Q: The target is a DUF309 domain-containing protein from Nitratiruptoraceae: MKALQEFIDLIKKEQFYEAHEVLEEIWFPRRKSKDVYILVLKGFINASVALELRRLGRVENAKKVWQNYLKYKVLINECKEPFFERTAKFLDSCYDKYLS

The starting binder is a nanobody: EVQLVESGGGLVQPGGSLRLSCAASGFTISNYDMGWFRQAPGQEREFVALIRARGDGTDYSDSARGRFTISRDNAKNTVYLQMNSLKPEDTGVYFCAAARFLALYNLGLIDYWGQGTQVTVSS

Backbone model:
Amino acid sequence: MKALQEFIDLIKKEQFYEAHEVLEEIWFPRRKSKDVYILVLKGFINASVALELRRLGRVENAKKVWQNYLKYKVLINECKEPFFERTAKFLDSCYDKYLS
Amino acid sequence: EVQLVESGGGLVQPGGSLRLSCAASGFTISNYDMGWFRQAPGQEREFVALIRARGDGTDYSDSARGRFTISRDNAKNTVYLQMNSLKPEDTGVYFCAAARFLALYNLGLIDYWGQGTQVTVSS
Repeated sequence: MKALQEFIDLIKKEQFYEAHEVLEEIWFPRRKSKDVYILVLKGFINASVALELRRLGRVENAKKVWQNYLKYKVLINECKEPFFERTAKFLDSCYDKYLS
Repeated sequence: EVQLVESGGGLVQPGGSLRLSCAASGFTISNYDMGWFRQAPGQEREFVALIRARGDGTDYSDSARGRFTISRDNAKNTVYLQMNSLKPEDTGVYFCAAARFLALYNLGLIDYWGQGTQVTVSS
């Protein structure tokens, strides 16, 4: 999915706010959906928000928001979308680099 | 030094209208999602309306949809809530909120809150 690649590329550039915007544009029109695909996107948005909160020095908020990402990440098992799994592995490595 | 100051609250009859204003200082609202929340005595704050920083995206609670309109004027650094067809159940303190993220759906991530303005709908 092109949006997920753009999301990852922006995070690599440490443009976390911009990364969340990329996925928010897809998520917001369908935000009330209970579709697992949309819920996983919400999880990824939360991951990028957490990274930006950490960059801004809001460490406790960042950790709380990262828990929301973890909550939605478990739903990837129901999606059978390989790109979601790769995105989650990438984000988890970002946690160690930026949030630990 | 950041402030959100609400105004325009008051006492109104059922069926009436009020226009709330939220003037921001110390930051520029153009980069923020802006929202309105309300709180009745003994209850938790509840979402009323939001307007996204980007585009014209708005959302409303079920009770507000069709009756309330949120708008923003970035040049005046101000957000408005036009409330029509008011009902006694709309009574409460109305708070303006600003957030850079999806935080308008998560009260713990709101960056700035106003002090609130009282709206009372009673005959």

A: All structures, and the effect of every sequence change, come from prediction rather than measurement.

Q: The first mutant is R to L at position 52, in CDR2, numbering sequentially along each chain. The arginine forms a salt bridge with target E25 and rests against target F28. Does predicted affinity go up or down?

A: Up, and this mutant becomes the template for further swaps. Leucine gives up the bridge but keeps F28, while binder L104 gains contact with target V49. A compact nonpolar side chain probably suits the F28 ring better than a long charged one.

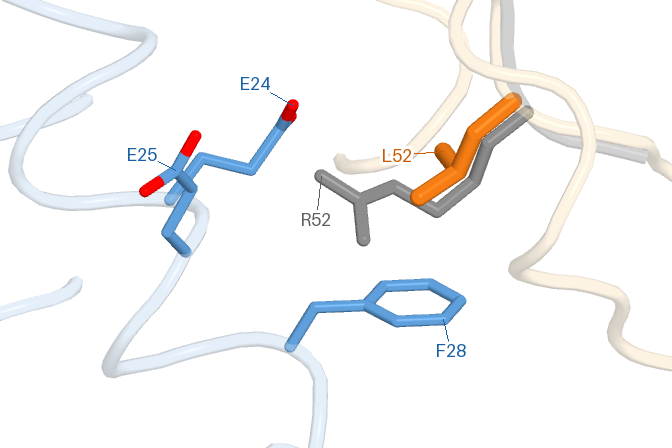
R to L at position 52, with the old side chain gray, the new one orange, and target E24, E25 and F28 blue. Each close-up shows one of several predicted models, with close polar atoms joined by dashes; the text follows the consensus of the predictions, so the two can differ.

Q: What is your verdict on F to S at position 101? This CDR3 ring sits among target Y17, H20, V49, E52 and L53.

A: Very unfavourable; predicted binding falls sharply. The mutant cannot be placed reliably on the target. Small, polar serine presumably cannot fill the ring's space.

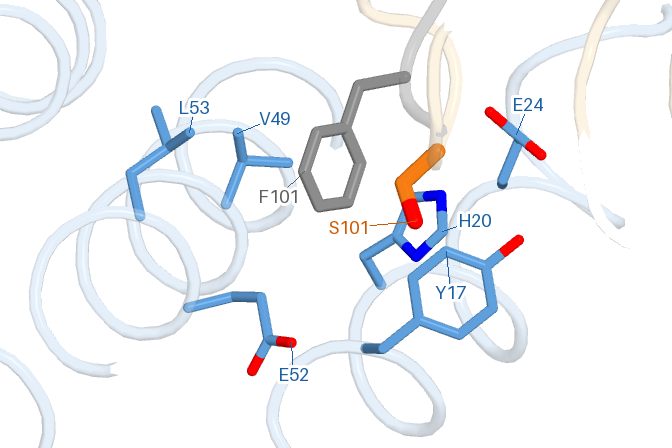
F to S at position 101, overlaid on the template's pose, with target Y17, H20, V49, E52 and L53.

Q: In CDR2, D59 lies against target R31 and forms salt bridges with it and target K32. Which is predicted to bind more tightly, D to P at position 59 or the template?

A: The template, by far. No dependable pose emerges for the mutant. Proline removes the charge that pairs with those basic residues and may also strain the backbone.

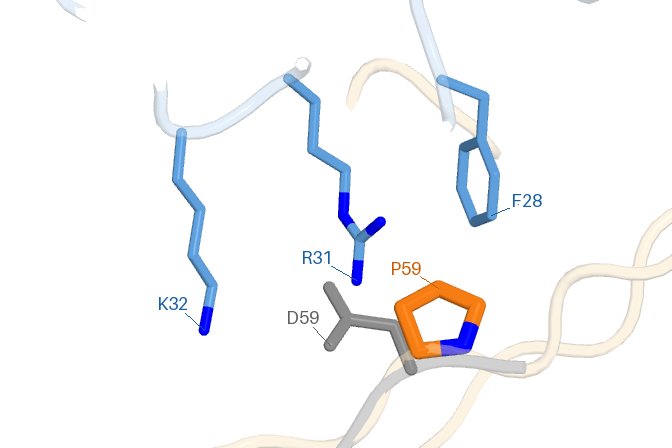
D to P at position 59, with target F28, R31 and K32.

Q: Two CDR3 swaps come together: L to Q at position 104 and G to D at position 108. The leucine touches target W27, I45 and V49; the glycine has no stable contact. What do they do to affinity?

A: They raise predicted affinity greatly, and both enter the template. Q104 hydrogen-bonds to target N46 and still touches V49, while D108 makes a backbone hydrogen bond with target R58. Binder D59 loses its bridge to target K32, and binder L109 leaves target V65. The new polar pairings may outweigh those losses, but neither swap can be credited alone.

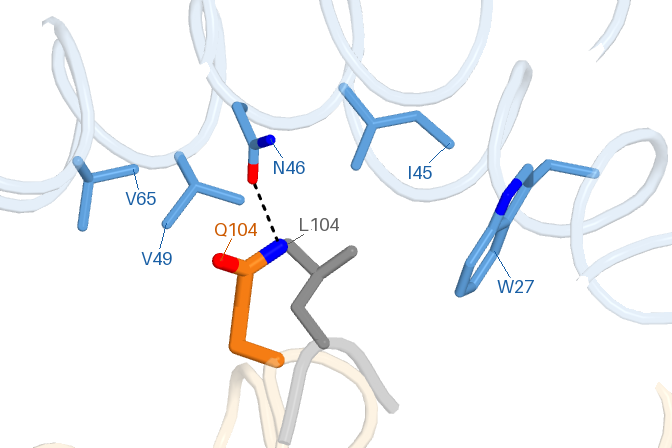
L to Q at position 104, with target W27, I45, N46, V49 and V65.

Q: In CDR2, L50 leans on target F28, which binder G57 only grazes. True or false: L to F at position 50 with G to A at position 57 favours binding.

A: False; predicted binding weakens. Both new side chains meet F28, and binder Q104 trades target V49 for hydrogen bonds to target E24 and K42. Extra bulk around F28 may shift the binder, though either swap could be responsible.

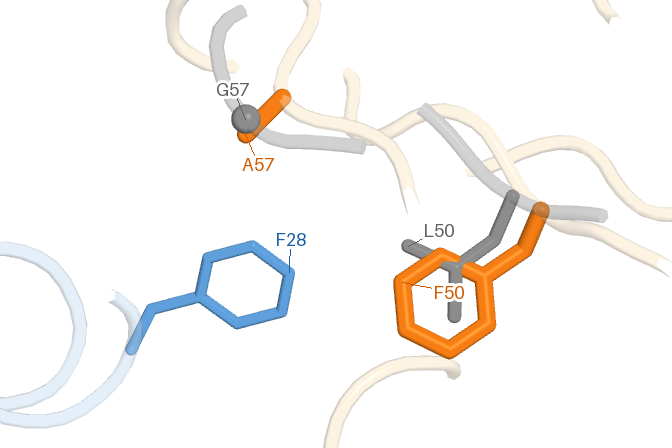
L to F at position 50 and G to A at position 57, with target F28.

Q: The template's D59 now lies against target R31 and bridges only to it. Is D to G at position 59 enhancing, neutral or detrimental?

A: Strongly detrimental in the prediction. Glycine merely brushes target F28 and R31, and binder Q104 loses target V49. Since proline also does badly, the likeliest shared cause is losing the aspartate's pairing with R31.

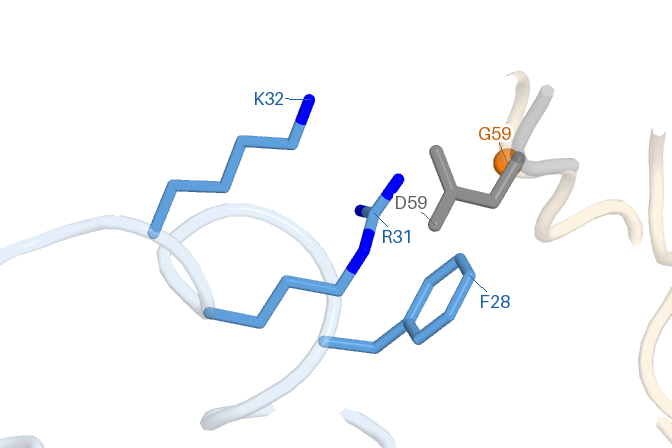
D to G at position 59, with target F28, R31 and K32.

Q: A53, in CDR2, makes no consistent contact. Does A to R at position 53 push affinity up or down?

A: Up, as modelled, so the template takes the arginine. It forms a salt bridge with target E21, and no other contact changes. The gain probably comes from putting an unused position to work against an acidic stretch of helix.

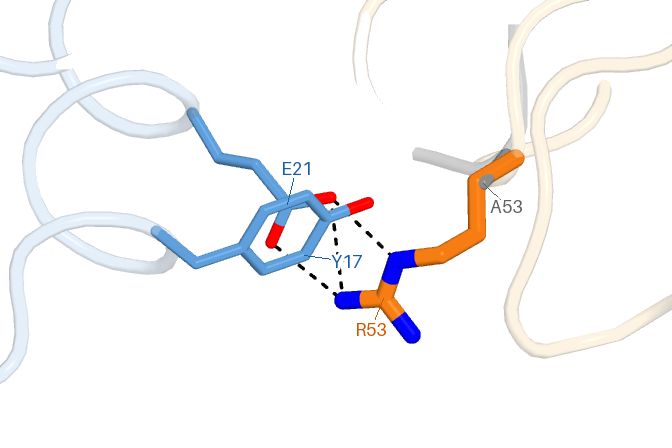
A to R at position 53, with target Y17 and E21.

Q: How would you judge L to D at position 50, replacing the leucine that rests on target F28?

A: Very unfavourable; predicted binding drops steeply, with no trustworthy pose. A carboxylate is costly to strip of water and is probably a poor partner for that nonpolar ring.

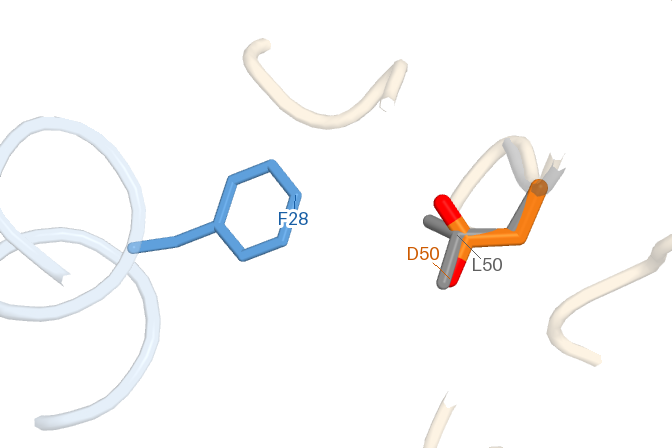
L to D at position 50, overlaid on the template's pose, with target F28.

Q: Next is T to F at position 58 with A to Y at position 103. The CDR2 threonine skims target F28 and R31, and the CDR3 alanine sits against F28. Does the mutant or the template look tighter?

A: The template, by a wide predicted margin. F58 makes a backbone hydrogen bond with R31, and Y103 meets target W27 instead of F28. Among other shifts, binder R54 and Q104 lose their packing with target E21 and V49, respectively. The added rings may disturb the fit, but their effects cannot be separated.

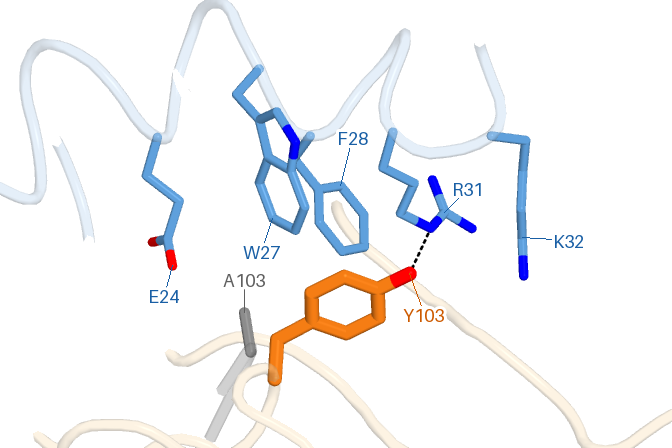
A to Y at position 103, with target E24, W27, F28, R31 and K32.

Q: Y105, in CDR3, has only glancing contact with target F28 and R31. Tell me what Y to F at position 105 does to affinity.

A: It lowers predicted affinity. The ring now lies against target N46, V49 and V65. Binder Q104 moves from V49 to target W27, and binder D108 loses its hydrogen bond with target R58. Without its hydroxyl, the ring may settle where it competes with Q104.

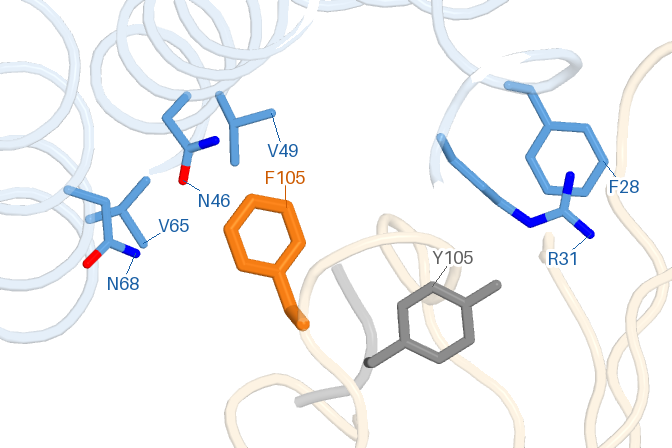
Y to F at position 105, with target F28, R31, N46, V49 and V65.

Q: D111, in CDR3, forms a salt bridge with target R58. True or false: D to S at position 111 favours binding.

A: False; it is expected to weaken binding. Serine finds no lasting partner and the other contacts stay put, which suggests that the bridge itself is useful.

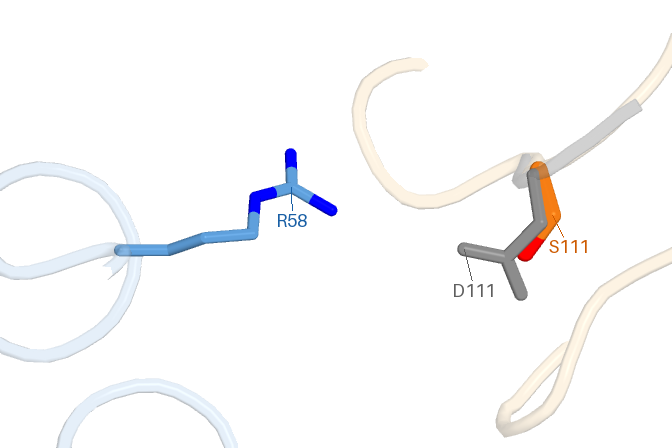
D to S at position 111, with target R58.

Q: R54, in CDR2, lies along target E21 and bridges to target E25. How would you classify R to I at position 54?

A: Neutral; predicted affinity is about the same, and the template keeps arginine. Isoleucine preserves the E21 contact without the bridge. That bridge may add little, as often happens when water competes for the charges.

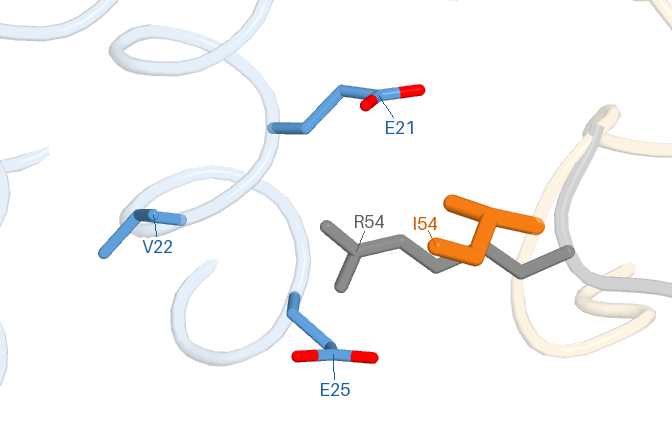
R to I at position 54, with target E21, V22 and E25.

Q: Binder L52 rests on target F28. Which way does L to F at position 52 move affinity?

A: Far down, by prediction. Phenylalanine still reaches F28, and hydrogen bonds appear elsewhere, but binder L50, R54 and Q104 lose their packing with target F28, E21 and V49, respectively. The larger ring seems to crowd out L50 and shift the interface.

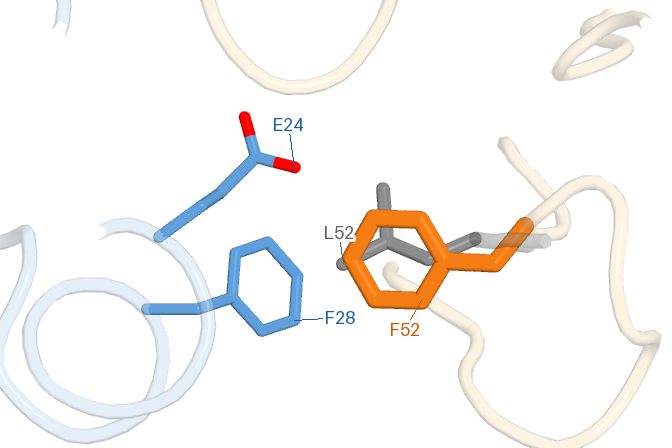
L to F at position 52, with target E24 and F28.

Q: What verdict does F to T at position 101 get? The binder's ring still nestles among target Y17, H20, V49, E52 and L53.

A: Very unfavourable for predicted binding. Threonine hydrogen-bonds to target H20 and E24 and touches H20 and V49, but no longer reaches Y17, E52 or L53. Together with the serine result, this suggests that small polar groups cannot replace the ring's broad packing.

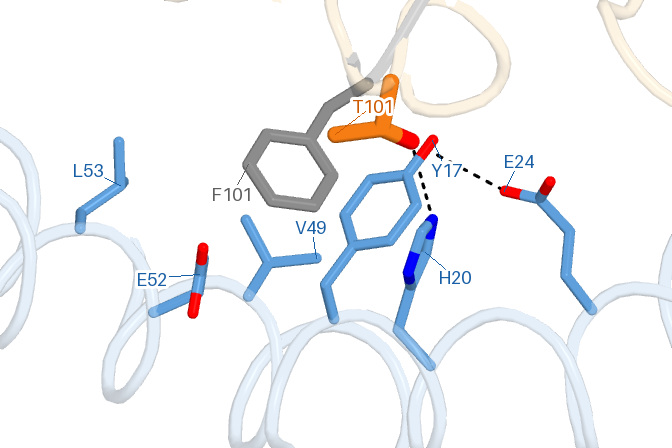
F to T at position 101, with target Y17, H20, E24, V49, E52 and L53.

Q: Compare L to I at position 50 with the template, whose leucine contacts target F28. Which binds more tightly?

A: The template is predicted to. Isoleucine also touches F28, so the contacts do not explain the difference. Branching nearer the backbone may fit less well.

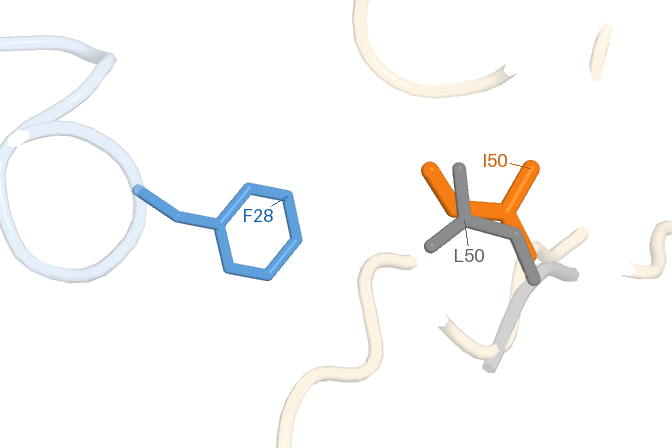
L to I at position 50, with target F28.

Q: N31, in CDR1, hardly reaches target Y17. What does N to R at position 31 do to affinity?

A: It leaves predicted affinity about unchanged, and the swap is not kept. Arginine also just grazes Y17, so this position is probably too peripheral to matter much.

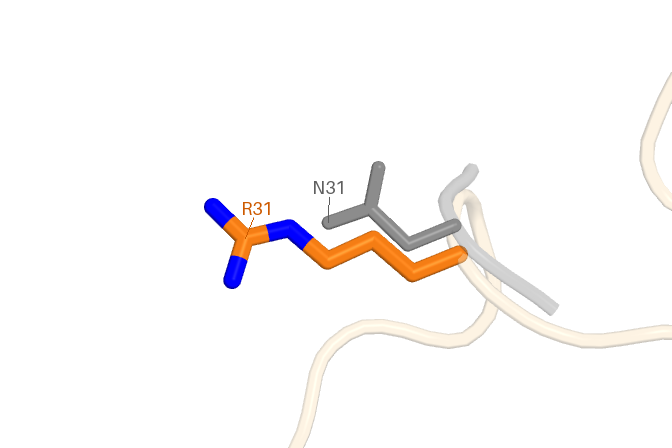
N to R at position 31, with no target residue near enough to draw.

Q: True or false: L to R at position 52, restoring the starting residue in place of the leucine on target F28, favours binding.

A: False; modelled binding weakens. Arginine lies against target E24 and F28 and bridges to target E24 and E25. However, binder Q104 exchanges target N46 and V49 for E24 and I45, and binder R54 stops packing against target E21. The bridges apparently do not repay the cost of fitting arginine here, in agreement with the first mutant.

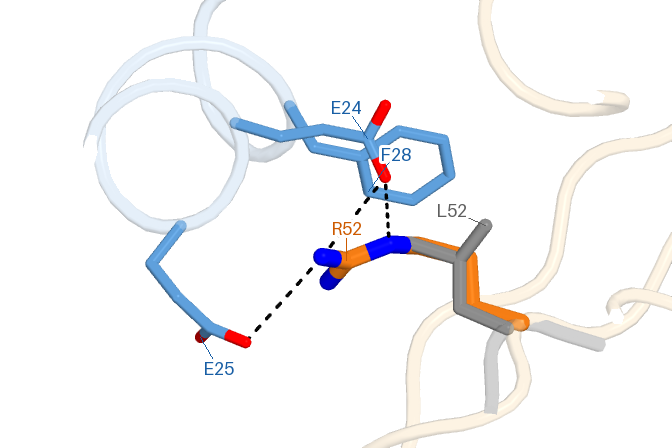
L to R at position 52, with target E24, E25 and F28.

Q: Binder A103 sits against target F28. Is A to M at position 103 enhancing, neutral or detrimental?

A: Detrimental to predicted affinity. Methionine touches target E24, W27 and F28, and some polar contacts appear elsewhere, but binder Q104 loses target N46 and V49, and binder R54 loses target E21. As with the tyrosine mutant, bulk here may displace useful neighbours.

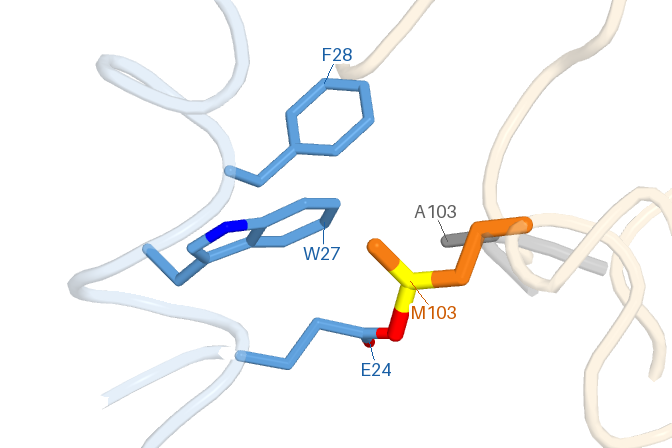
A to M at position 103, with target E24, W27 and F28.

Q: Which design comes out best overall?

A: The one carrying R to L at position 52, A to R at position 53, L to Q at position 104 and G to D at position 108. It is predicted to bind far better than the start, with a confidently modelled interface.

Its sequence is: EVQLVESGGGLVQPGGSLRLSCAASGFTISNYDMGWFRQAPGQEREFVALILRRGDGTDYSDSARGRFTISRDNAKNTVYLQMNSLKPEDTGVYFCAAARFLAQYNLDLIDYWGQGTQVTVSS

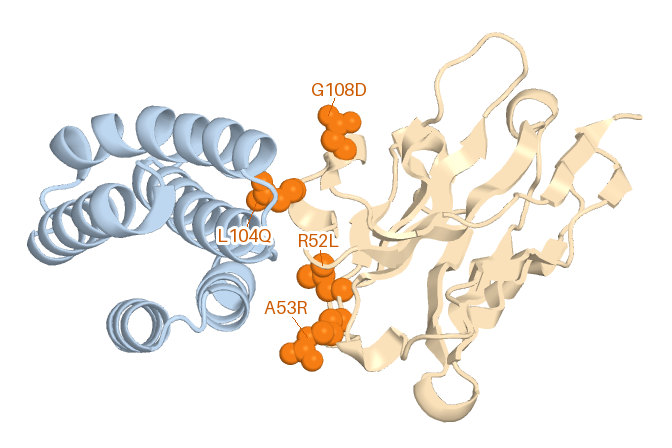
The final complex, with the target pale blue, the binder pale orange and side chains that differ from the start as orange spheres.

Q: What does this target want from a binder?

A: The predictions favour an aromatic ring at binder position 101, spanning target Y17, H20, V49, E52 and L53. Around target F28 they favour modest nonpolar side chains: leucines at 50 and 52, and alanine at 103.

They also favour particular charge pairs: binder D59 with target R31, binder R53 with target E21, and binder D111 with target R58. Binder Q104 and D108, hydrogen-bonded to target N46 and R58, are supported as a pair. Tyrosine is preferred to phenylalanine at 105, while binder positions 31 and 54 tolerate the swaps tried.

The predictions argue against small polar residues at 101, extra bulk or charge around target F28, and removing the aspartate at 59 or 111. Added contacts alone are a poor guide, since several mutants gain some, displace others and end up with weaker predicted binding.